The target was the sulfurtransferase TusB from Gammaproteobacteria.

Target sequence: MILHTVNKPPSHAALSDCLAVMASDDLMLLIEDGVYCLHEVSGDSRVHVLTPDLEARGLWDRLPAELTAVDYAGFVGLCTRVNKIKTWA

Starting nanobody, numbered sequentially along the chain: EVQLVESGGGLVQPGGSLRLSCAASGYTYIIIGIGWYRQAPGKGREFVAAIDLEGNTWYADSVKGRFTISRDNSKNTVYLQMNSLRAEDTAVYYCAAITVYGAEFYYWGQGTQVTVSS

Modelled complex:
């Protein structure tokens, strides 16, 4: 199980490259400008979004109900569950 | 640069106790937690315990009830109290700083050996 992080907006190839290789039991976390991808992945239960980055960009009200928001403690929790973290930047 | 120094490892009999320390210094990234991981010979590195800035704790199922992670609020030092040690706890124990925005998500110490044998 790998945690994939995406920190680029949907105009960048990071999201599409990540989706092309991530396994069905892998997890994704949108961080920084990656939180702008939330609409592209709203139906994907593997995807999490970092709460501080949503708040910083004023996107709190736009979080789809299907996506899981995590705060910093939630991120530590994800780190304890995975074997590896991979960055898509 | 984050630097982590582990100490407190050693040889102990089954049922014994050890306390590991992890001193963190010199960081330029947001550290959101400190964790302990271990690696036995021929095995992958596995999660043991973690503590975050607010004092929330996580434990691997194999150590719950025997190990306690704690933090000195006045220092960047995290402790792992290991009680009721078993032979299967034998490993190199690594401290890790957990970050979310840096070039790395983990910054690792050099490790400290824990050996449990009769």
């Amino acid at each position: 199980m790998i945690l994939h992080t995406v920190n680029k907006p949907p105009s960048h190839a990071a999201l599409s490259d990540c989706l092309a290789v991530m396994a069905s039991d892998d997890l994704m976390l949108l961080i920084e400008d990656g939180v702008y991808c939330l609409h592209e992945v709203s139906g994907d239960s593997r995807v999490h979004v970092l709460t501080p980055d949503l708040e910083a960009r004023g996107l709190w009200d736009r979080l789809p109900a299907e996506l899981t928001a995590v705060d910093y403690a939630g991120f530590v929790g994800l780190c304890t569950r995975v074997n590896k973290i991979k960055t898509w930047a | 640069e984050v630097q982590l120094v582990e100490s407190g490892g050693g040889l102990v009999q089954p049922g014994g106790s050890l306390r590991l320390s992890c001193a963190a210094s010199g960081y330029t990234y947001i550290i959101i937690g400190i964790g302990w991981y271990r690696q036995a010979p021929g095995k992958g590195r596995e999660f043991v315990a973690a503590i975050d800035l607010e004092g929330n704790t996580w434990y691997a199922d194999s150590v719950k009830g025997r190990f306690t992670i704690s933090r000195d609020n006045s220092k960047n030092t995290v402790y792992l109290q290991m009680n009721s040690l078993r032979a299967e706890d034998t490993a190199v124990y690594y401290c890790a700083a957990i970050t979310v925005y840096g070039a790395e998500f983990y910054y690792w110490g050099q490790g400290t050996q824990v050996t449990v044998s009769s």

All structures and outcomes were computed rather than measured, with each effect drawn from a comparison of predicted interfaces.

## Step 1: I32T/V100G

The binder's Ile32, in CDR1, rested against target Tyr72, Phe75 and Val76, and its Val100, in CDR3, against the first two. In prediction, I32T/V100G seemed to diminish affinity sharply, so the starting design remained the current lead. The variant could not be placed reliably, probably because both substitutions stripped nonpolar surface from one hydrophobic patch.

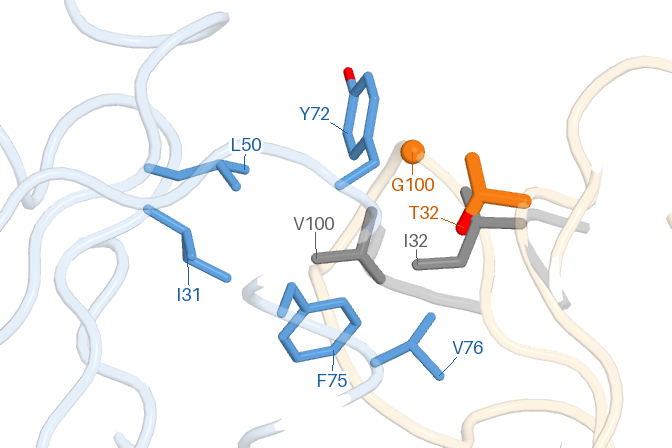
I32T/V100G near target Tyr72, Phe75 and Val76, with old side chains gray, new ones orange and target residues blue. In every panel, a dashed line is a polar contact in that particular model; some don't hold up in repeat predictions, and the text doesn't count them.

## Step 2: F105H/Y106I

In CDR3, Phe105 touched target Thr5, Phe75 and Ile85, while Tyr106 touched Ile85 and hydrogen-bonded to the target's Cys79 backbone. In this model, F105H/Y106I left the binder far better at binding, and it became the current lead.

His105 kept the packing and added a hydrogen bond to Thr5. Ile106 still met Ile85, while the binder's Tyr37 took over the bond to Cys79. Histidine plausibly suited a site with both polar and nonpolar neighbors, though the two substitutions could not be credited separately.

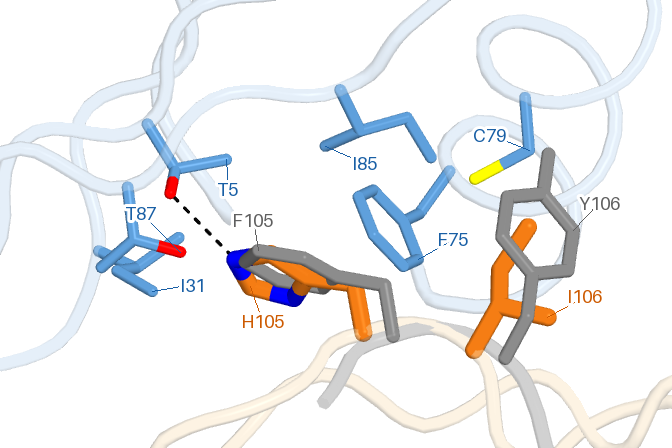
F105H/Y106I near target Thr5, Phe75, Cys79 and Ile85.

## Step 3: N56D/H105K

Asn56, in CDR2, grazed target Ala73, and His105 lay against target Thr5, Phe75 and Ile85, hydrogen-bonding to the first. With N56D/H105K swapped in, the binder ended up much weaker in prediction, and the pair was discarded. Asp56 found no lasting partner, and Lys105 kept only packing against Thr5. A flexible, charged chain was probably a poor replacement for the ring.

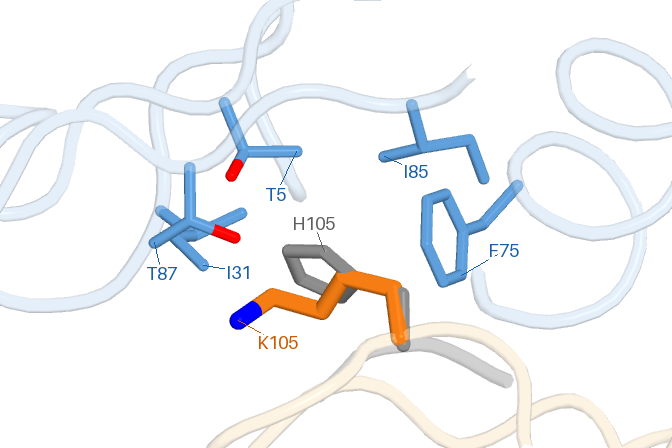
H105K near target Thr5, Phe75 and Ile85.

## Step 4: I98T/I106D

Two CDR3 isoleucines covered nonpolar target residues: Ile98 met Phe75, Val76 and Cys79, and Ile106 met Ile85. Following I98T/I106D, predicted binding was greatly reduced, and the current lead stood. No dependable binding arrangement emerged. Burying a hydroxyl and a carboxylate there would probably cost them their water with little in return.

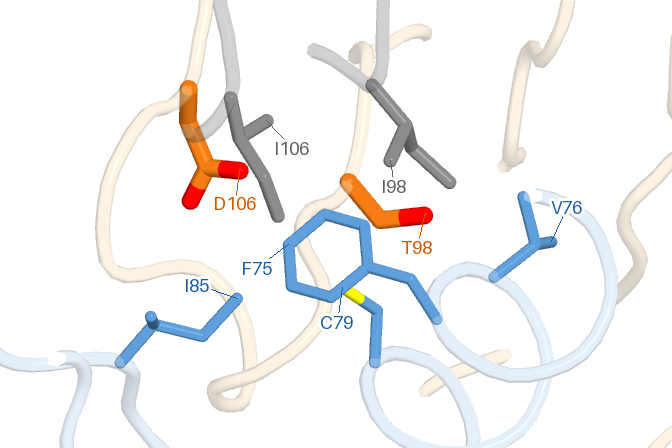
I98T/I106D, laid onto the earlier design's pose, near target Phe75, Val76, Cys79 and Ile85.

## Step 5: I98L/V100D

The binder's Ile98 touched target Phe75, Val76 and Cys79, and its Val100 touched target Ile31, Tyr72 and Phe75. I98L/V100D lowered computed affinity steeply and was dropped. Leu98 preserved its contacts, but Asp100 reached only Tyr72, and the neighboring Tyr101 lost its hydrogen bond to target Asp53. A charge on the hydrophobic patch was the likelier cause.

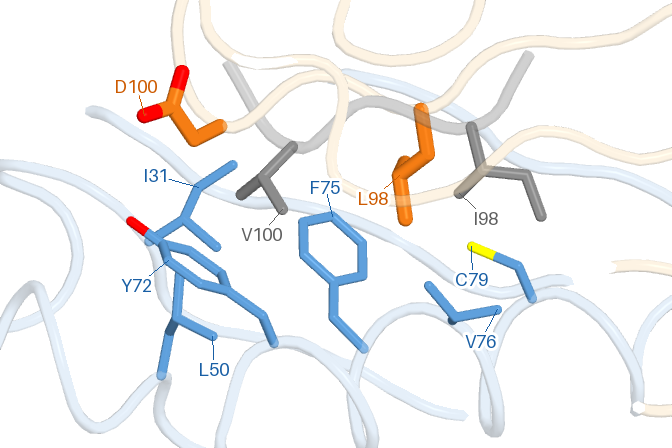
I98L/V100D near target Ile31, Tyr72, Phe75 and Val76.

## Step 6: Y101V/I106E

Tyr101, in CDR3, lay among target Glu32, Leu50, Asp53 and Tyr72, hydrogen-bonding to the last two; Ile106 touched target Ile85. The Y101V/I106E variant was predicted to be a worse binder than the current lead and was set aside. Val101 only brushed Glu32, while Glu106 still met Ile85. Valine presumably lacked both the reach and the hydroxyl that tyrosine had used.

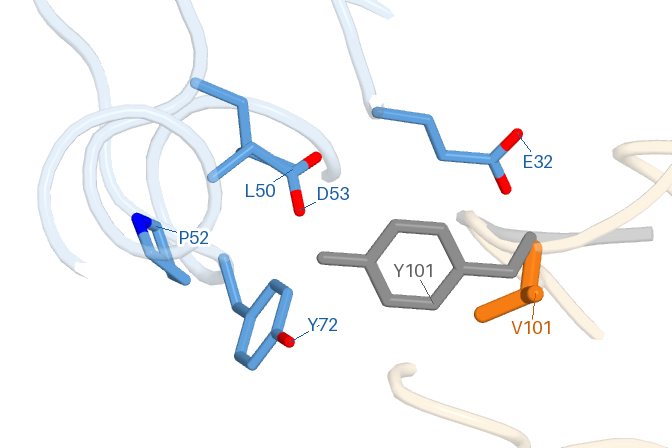
Y101V near target Glu32, Leu50, Asp53 and Tyr72.

## Step 7: T99K/I106A

In CDR3, Thr99 skimmed target Phe75 and Ile106 leaned on target Ile85. T99K/I106A seemed to diminish modelled affinity and was not kept. Lys99 stayed peripheral, Ala106 lost hold of Ile85, and the binder's Tyr37 no longer bonded to target Cys79. Alanine was probably too short to cover this edge of the interface.

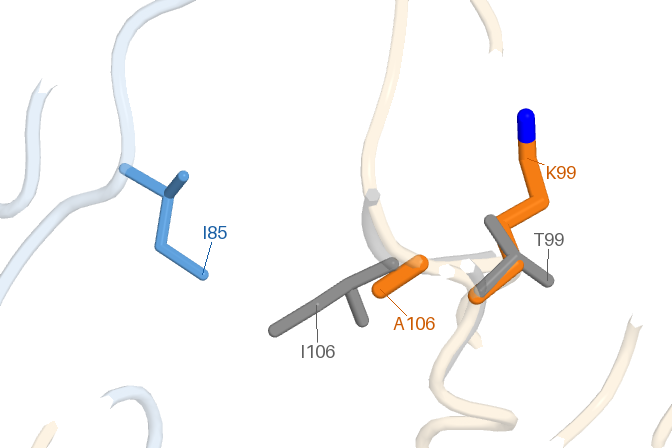
T99K/I106A with target Ile85.

## Step 8: I32Y/G33V

In CDR1, Ile32 spanned target Tyr72, Phe75 and Val76, and Gly33 lay just within reach of Val76. In this model, I32Y/G33V left the binder far worse at binding, so the current lead was unchanged. Val33 settled against Val76, but Tyr32 retained only Tyr72. The added bulk may have kept the loop from seating closely.

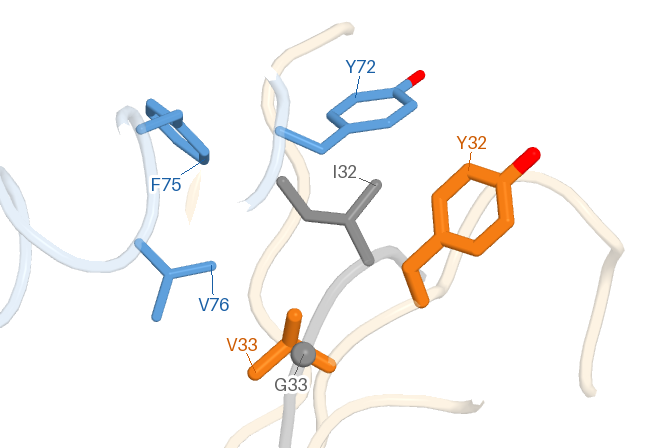
I32Y/G33V near target Tyr72, Phe75 and Val76.

## Step 9: I32F/Y101H

The binder's Ile32 covered target Tyr72, Phe75 and Val76, while its Tyr101 stretched across target Glu32 and Leu50 to bond with Asp53 and Tyr72. Swapping in I32F/Y101H gave a weaker predicted binder, which was dropped. Phe32, like tyrosine before it, touched only Tyr72, suggesting that an aromatic ring fitted poorly there. His101 hydrogen-bonded to Glu32 but gave up the other partners.

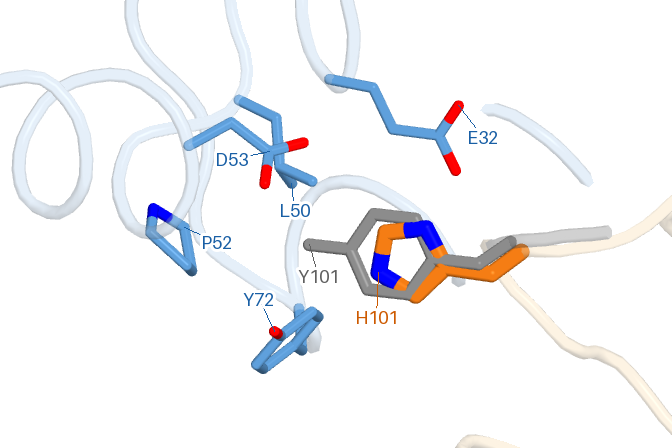
Y101H near target Glu32, Leu50, Asp53 and Tyr72.

## Step 10: A50R/Y101D

Ala50, in CDR2, lightly touched target Val76 and Thr80, and Tyr101 sat beside target Glu32, Leu50, Asp53 and Tyr72. Following A50R/Y101D, computed binding fell drastically, and the pair was rejected. The model gave no trustworthy complex. Aspartate would have faced two acidic target residues, and arginine may have crowded a space that suited alanine.

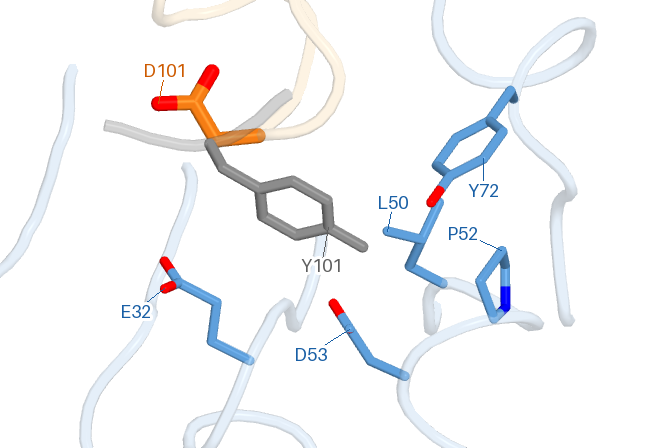
Y101D, laid onto the earlier design's pose, near target Glu32, Leu50, Asp53 and Tyr72.

## Step 11: I32N/T99E

The binder's Ile32 pressed on target Tyr72, Phe75 and Val76, whereas its Thr99 only grazed Phe75. I32N/T99E lowered predicted affinity heavily and was not carried forward. The binder's position was again uncertain. As with threonine in step 1, a polar group at position 32 probably mismatched the patch, although Glu99 may have contributed.

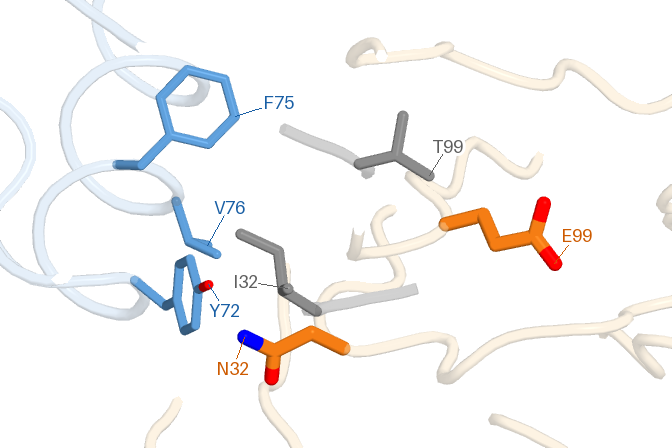
I32N/T99E, laid onto the earlier design's pose, near target Tyr72, Phe75 and Val76.

## Step 12: I32L/Y101L

The binder's Ile32 contacted target Tyr72, Phe75 and Val76, and its Tyr101 both packed and hydrogen-bonded around target Asp53 and Tyr72. The I32L/Y101L variant was a worse binder than the current lead in prediction and was set aside. Leu32 missed Val76, and Leu101 made only glancing contact with target Glu32. Hydrophobicity alone apparently could not replace isoleucine's branching or tyrosine's hydroxyl.

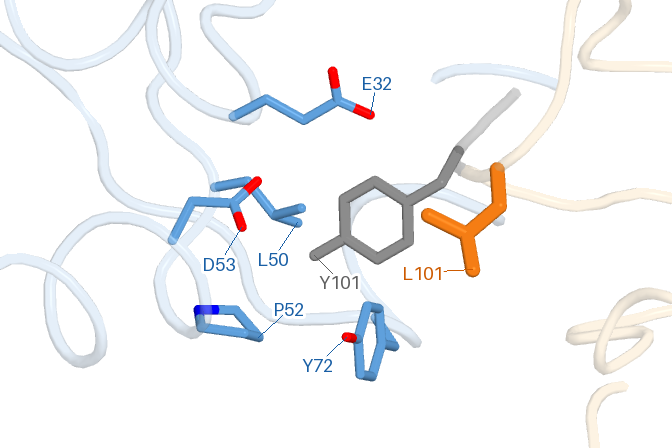
Y101L near target Glu32, Leu50, Asp53 and Tyr72.

## Step 13: D52W/V100W

Asp52, in CDR2, brushed target Ala73 and Val76, and Val100 nestled against target Ile31, Tyr72 and Phe75. D52W/V100W seemed to diminish computed affinity severely, leaving the current lead in place. The variant found no convincing fit, perhaps because there was too little room for one or both tryptophans.

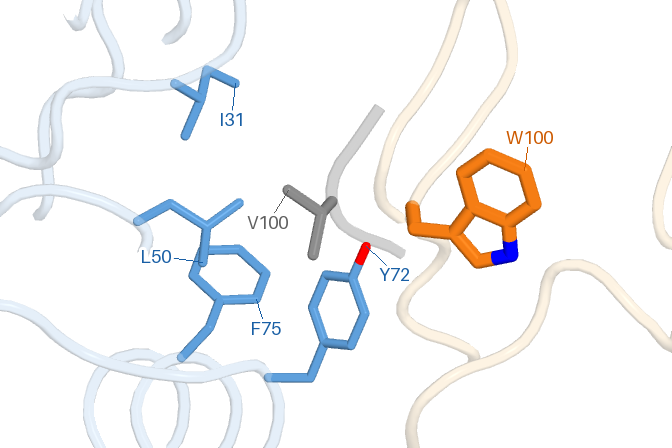
V100W, laid onto the earlier design's pose, near target Ile31, Leu50, Tyr72 and Phe75.

## Step 14: I32V/A103K

The binder's Ile32 lay on target Tyr72, Phe75 and Val76, while Ala103, in CDR3, had no consistent partner. In this model, I32V/A103K left the binder better at binding, and it became the current lead.

Val32 kept all of those contacts, Lys103 grazed target Thr87, and the binder's Trp58 regained a contact with target Ala73 lost in step 2. Valine shares isoleucine's branching near the backbone and may have fitted more snugly, but the contacts did not reveal which substitution helped.

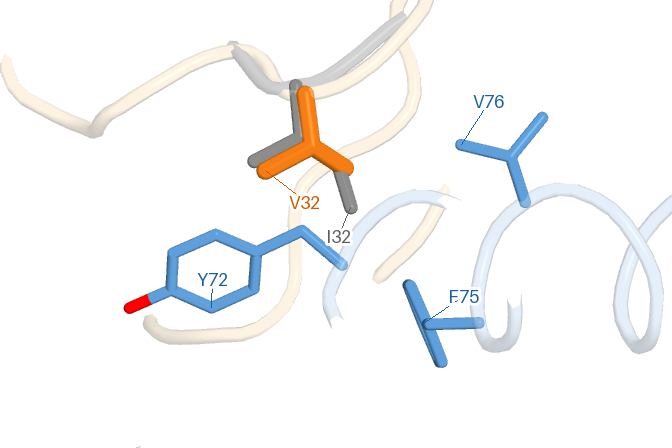
I32V near target Tyr72, Phe75 and Val76.

## Step 15: V32I/H105E

The binder's Val32 touched target Tyr72, Phe75 and Val76, and its His105 bonded to target Thr5 while resting on Phe75 and Ile85. With V32I/H105E swapped in, the binder ended up weaker in prediction, and the pair was dropped. Ile32 made the same contacts as valine. Glu105 hydrogen-bonded to target Thr5 and Thr87, but lost Ile85 and came close to target Glu32. Repulsion between the two carboxylates may have outweighed the hydrogen bonds.

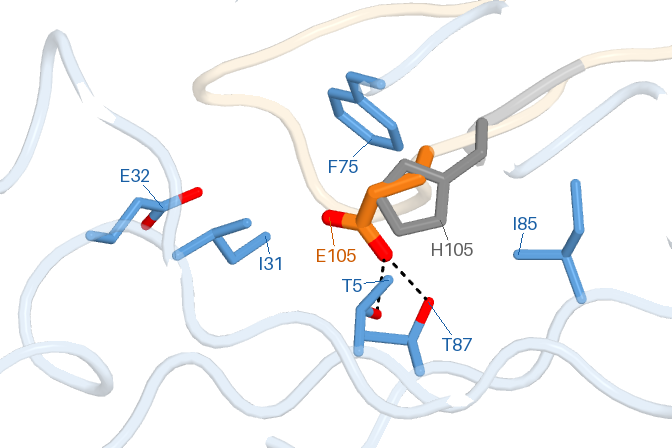
H105E near target Thr5, Glu32, Phe75, Ile85 and Thr87.

## Step 16: A50L/I106Y

The binder's Ala50 skimmed target Val76 and Thr80, and its Ile106 touched target Ile85. Following A50L/I106Y, modelled binding was reduced, so the current lead was retained. Leu50 packed against Val76, and Tyr106 recovered its bond to the target's Cys79 backbone. However, the binder's Tyr37 lost that same bond, Ile98 left Val76 and His105 left target Phe75. The larger side chains apparently gained contacts at their neighbors' expense.

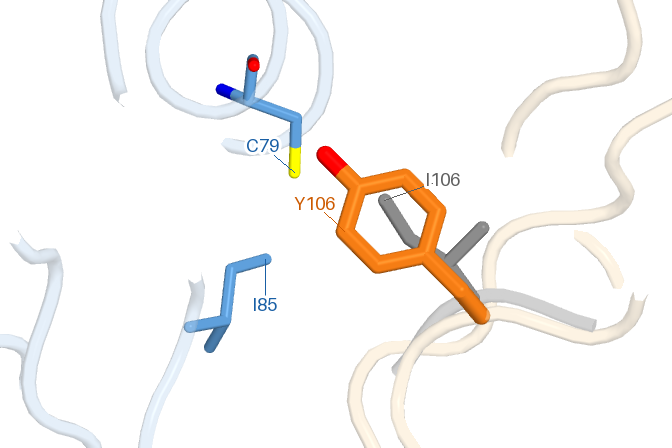
I106Y near target Cys79 and Ile85.

## Step 17: I98Y/T99L

The binder's Ile98 lay against target Phe75, Val76 and Cys79, with Thr99 at the fringe of Phe75. I98Y/T99L raised predicted affinity, and the variant became the current lead. Tyr98 touched Val76 and Cys79 but not Phe75, Leu99 stayed marginal, and the binder's Tyr37 lost its bond to Cys79. These contacts did not explain the gain, though a broad ring may have covered the helix surface better.

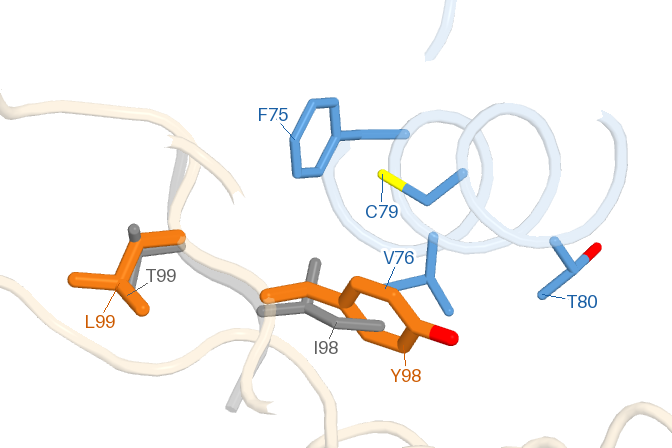
I98Y/T99L near target Phe75, Val76, Cys79 and Thr80.

## Step 18: Y98I/I106Y

The binder's Tyr98 rested on target Val76 and Cys79, and its Ile106 on target Ile85. The Y98I/I106Y variant was computed to be a worse binder than the current lead and was discarded. Ile98 touched only target Phe75, and Tyr106 met Ile85 without bonding to Cys79. As in step 16, the binder's His105 lost Phe75, suggesting that tyrosine at 106 could disturb its neighbor.

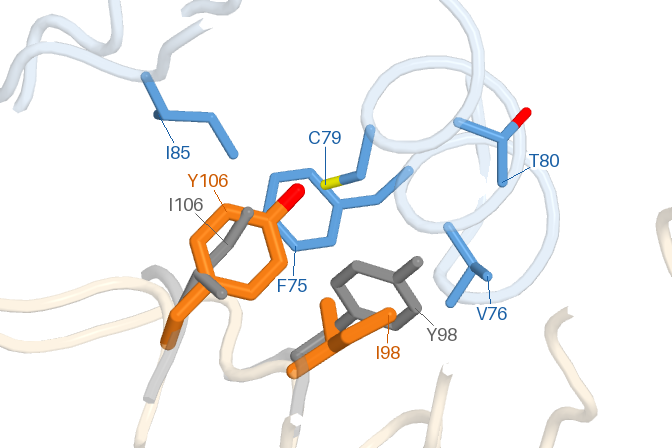
Y98I/I106Y near target Phe75, Val76, Cys79 and Ile85.

## Step 19: L99V/G102S

In CDR3, Leu99 just reached target Phe75, and Gly102 had no regular contact. L99V/G102S seemed to leave predicted affinity about the same, and the current lead was kept. Neither new side chain engaged the target further, which probably explained the tolerance. Elsewhere, the binder's Tyr101 regained a hydrogen bond to target Tyr72, while its Val32 lost target Val76.

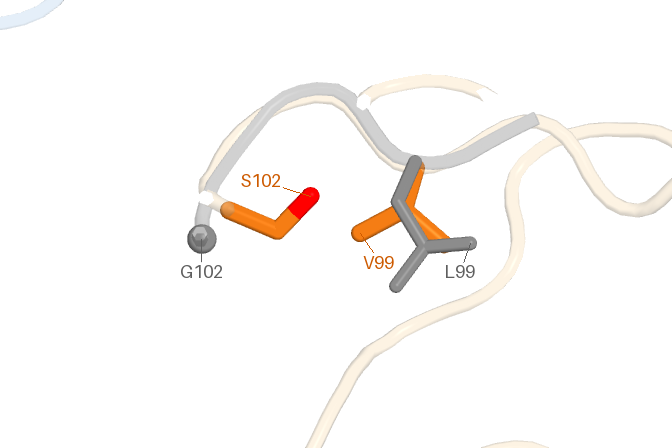
L99V/G102S, with no target residue close enough to be drawn.

## The final design

The best design overall came from step 17 and carried I32V/I98Y/T99L/A103K/F105H/Y106I. It was predicted to bind far better than the starting nanobody, through a confidently modelled interface.

Final sequence: EVQLVESGGGLVQPGGSLRLSCAASGYTYIIVGIGWYRQAPGKGREFVAAIDLEGNTWYADSVKGRFTISRDNSKNTVYLQMNSLRAEDTAVYYCAAYLVYGKEHIYWGQGTQVTVSS

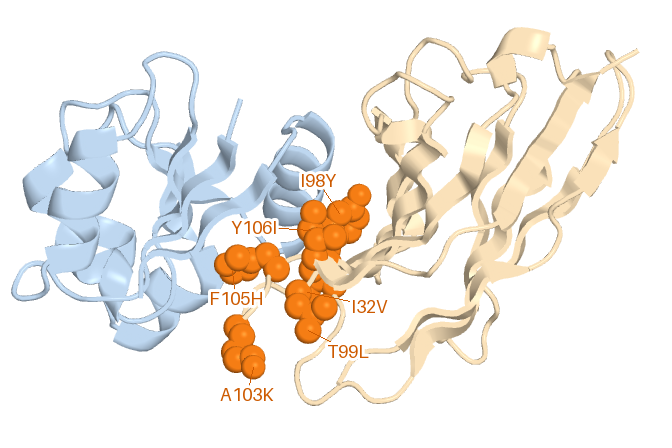
The final complex, with the target pale blue, the binder pale orange and side chains differing from the start as orange spheres.

## What the target wants

The predictions favored close nonpolar coverage of the target helix bearing Tyr72, Phe75 and Val76. Compact, branched side chains served at binder positions 32 and 100, with valine at both in the final design. The binder's Tyr98 covered target Val76 and Cys79, while its Trp58 and framework Phe47, neither ever varied, extended the contact to target Thr80.

Around that core, the predictions favored rings able to hydrogen-bond: binder Tyr101 toward target Asp53, and binder His105 toward target Thr5 and Thr87. Isoleucine at binder position 106 suited target Ile85, whereas positions 99 and 102 appeared more permissive.

Because substitutions came in pairs, the warnings are also inferences. The predictions disfavored polar or aromatic residues at binder position 32, glycine, aspartate or tryptophan at 100, added bulk at 50, any tested replacement of Tyr101, and acidic side chains on the hydrophobic patch or near target Glu32 and Asp53.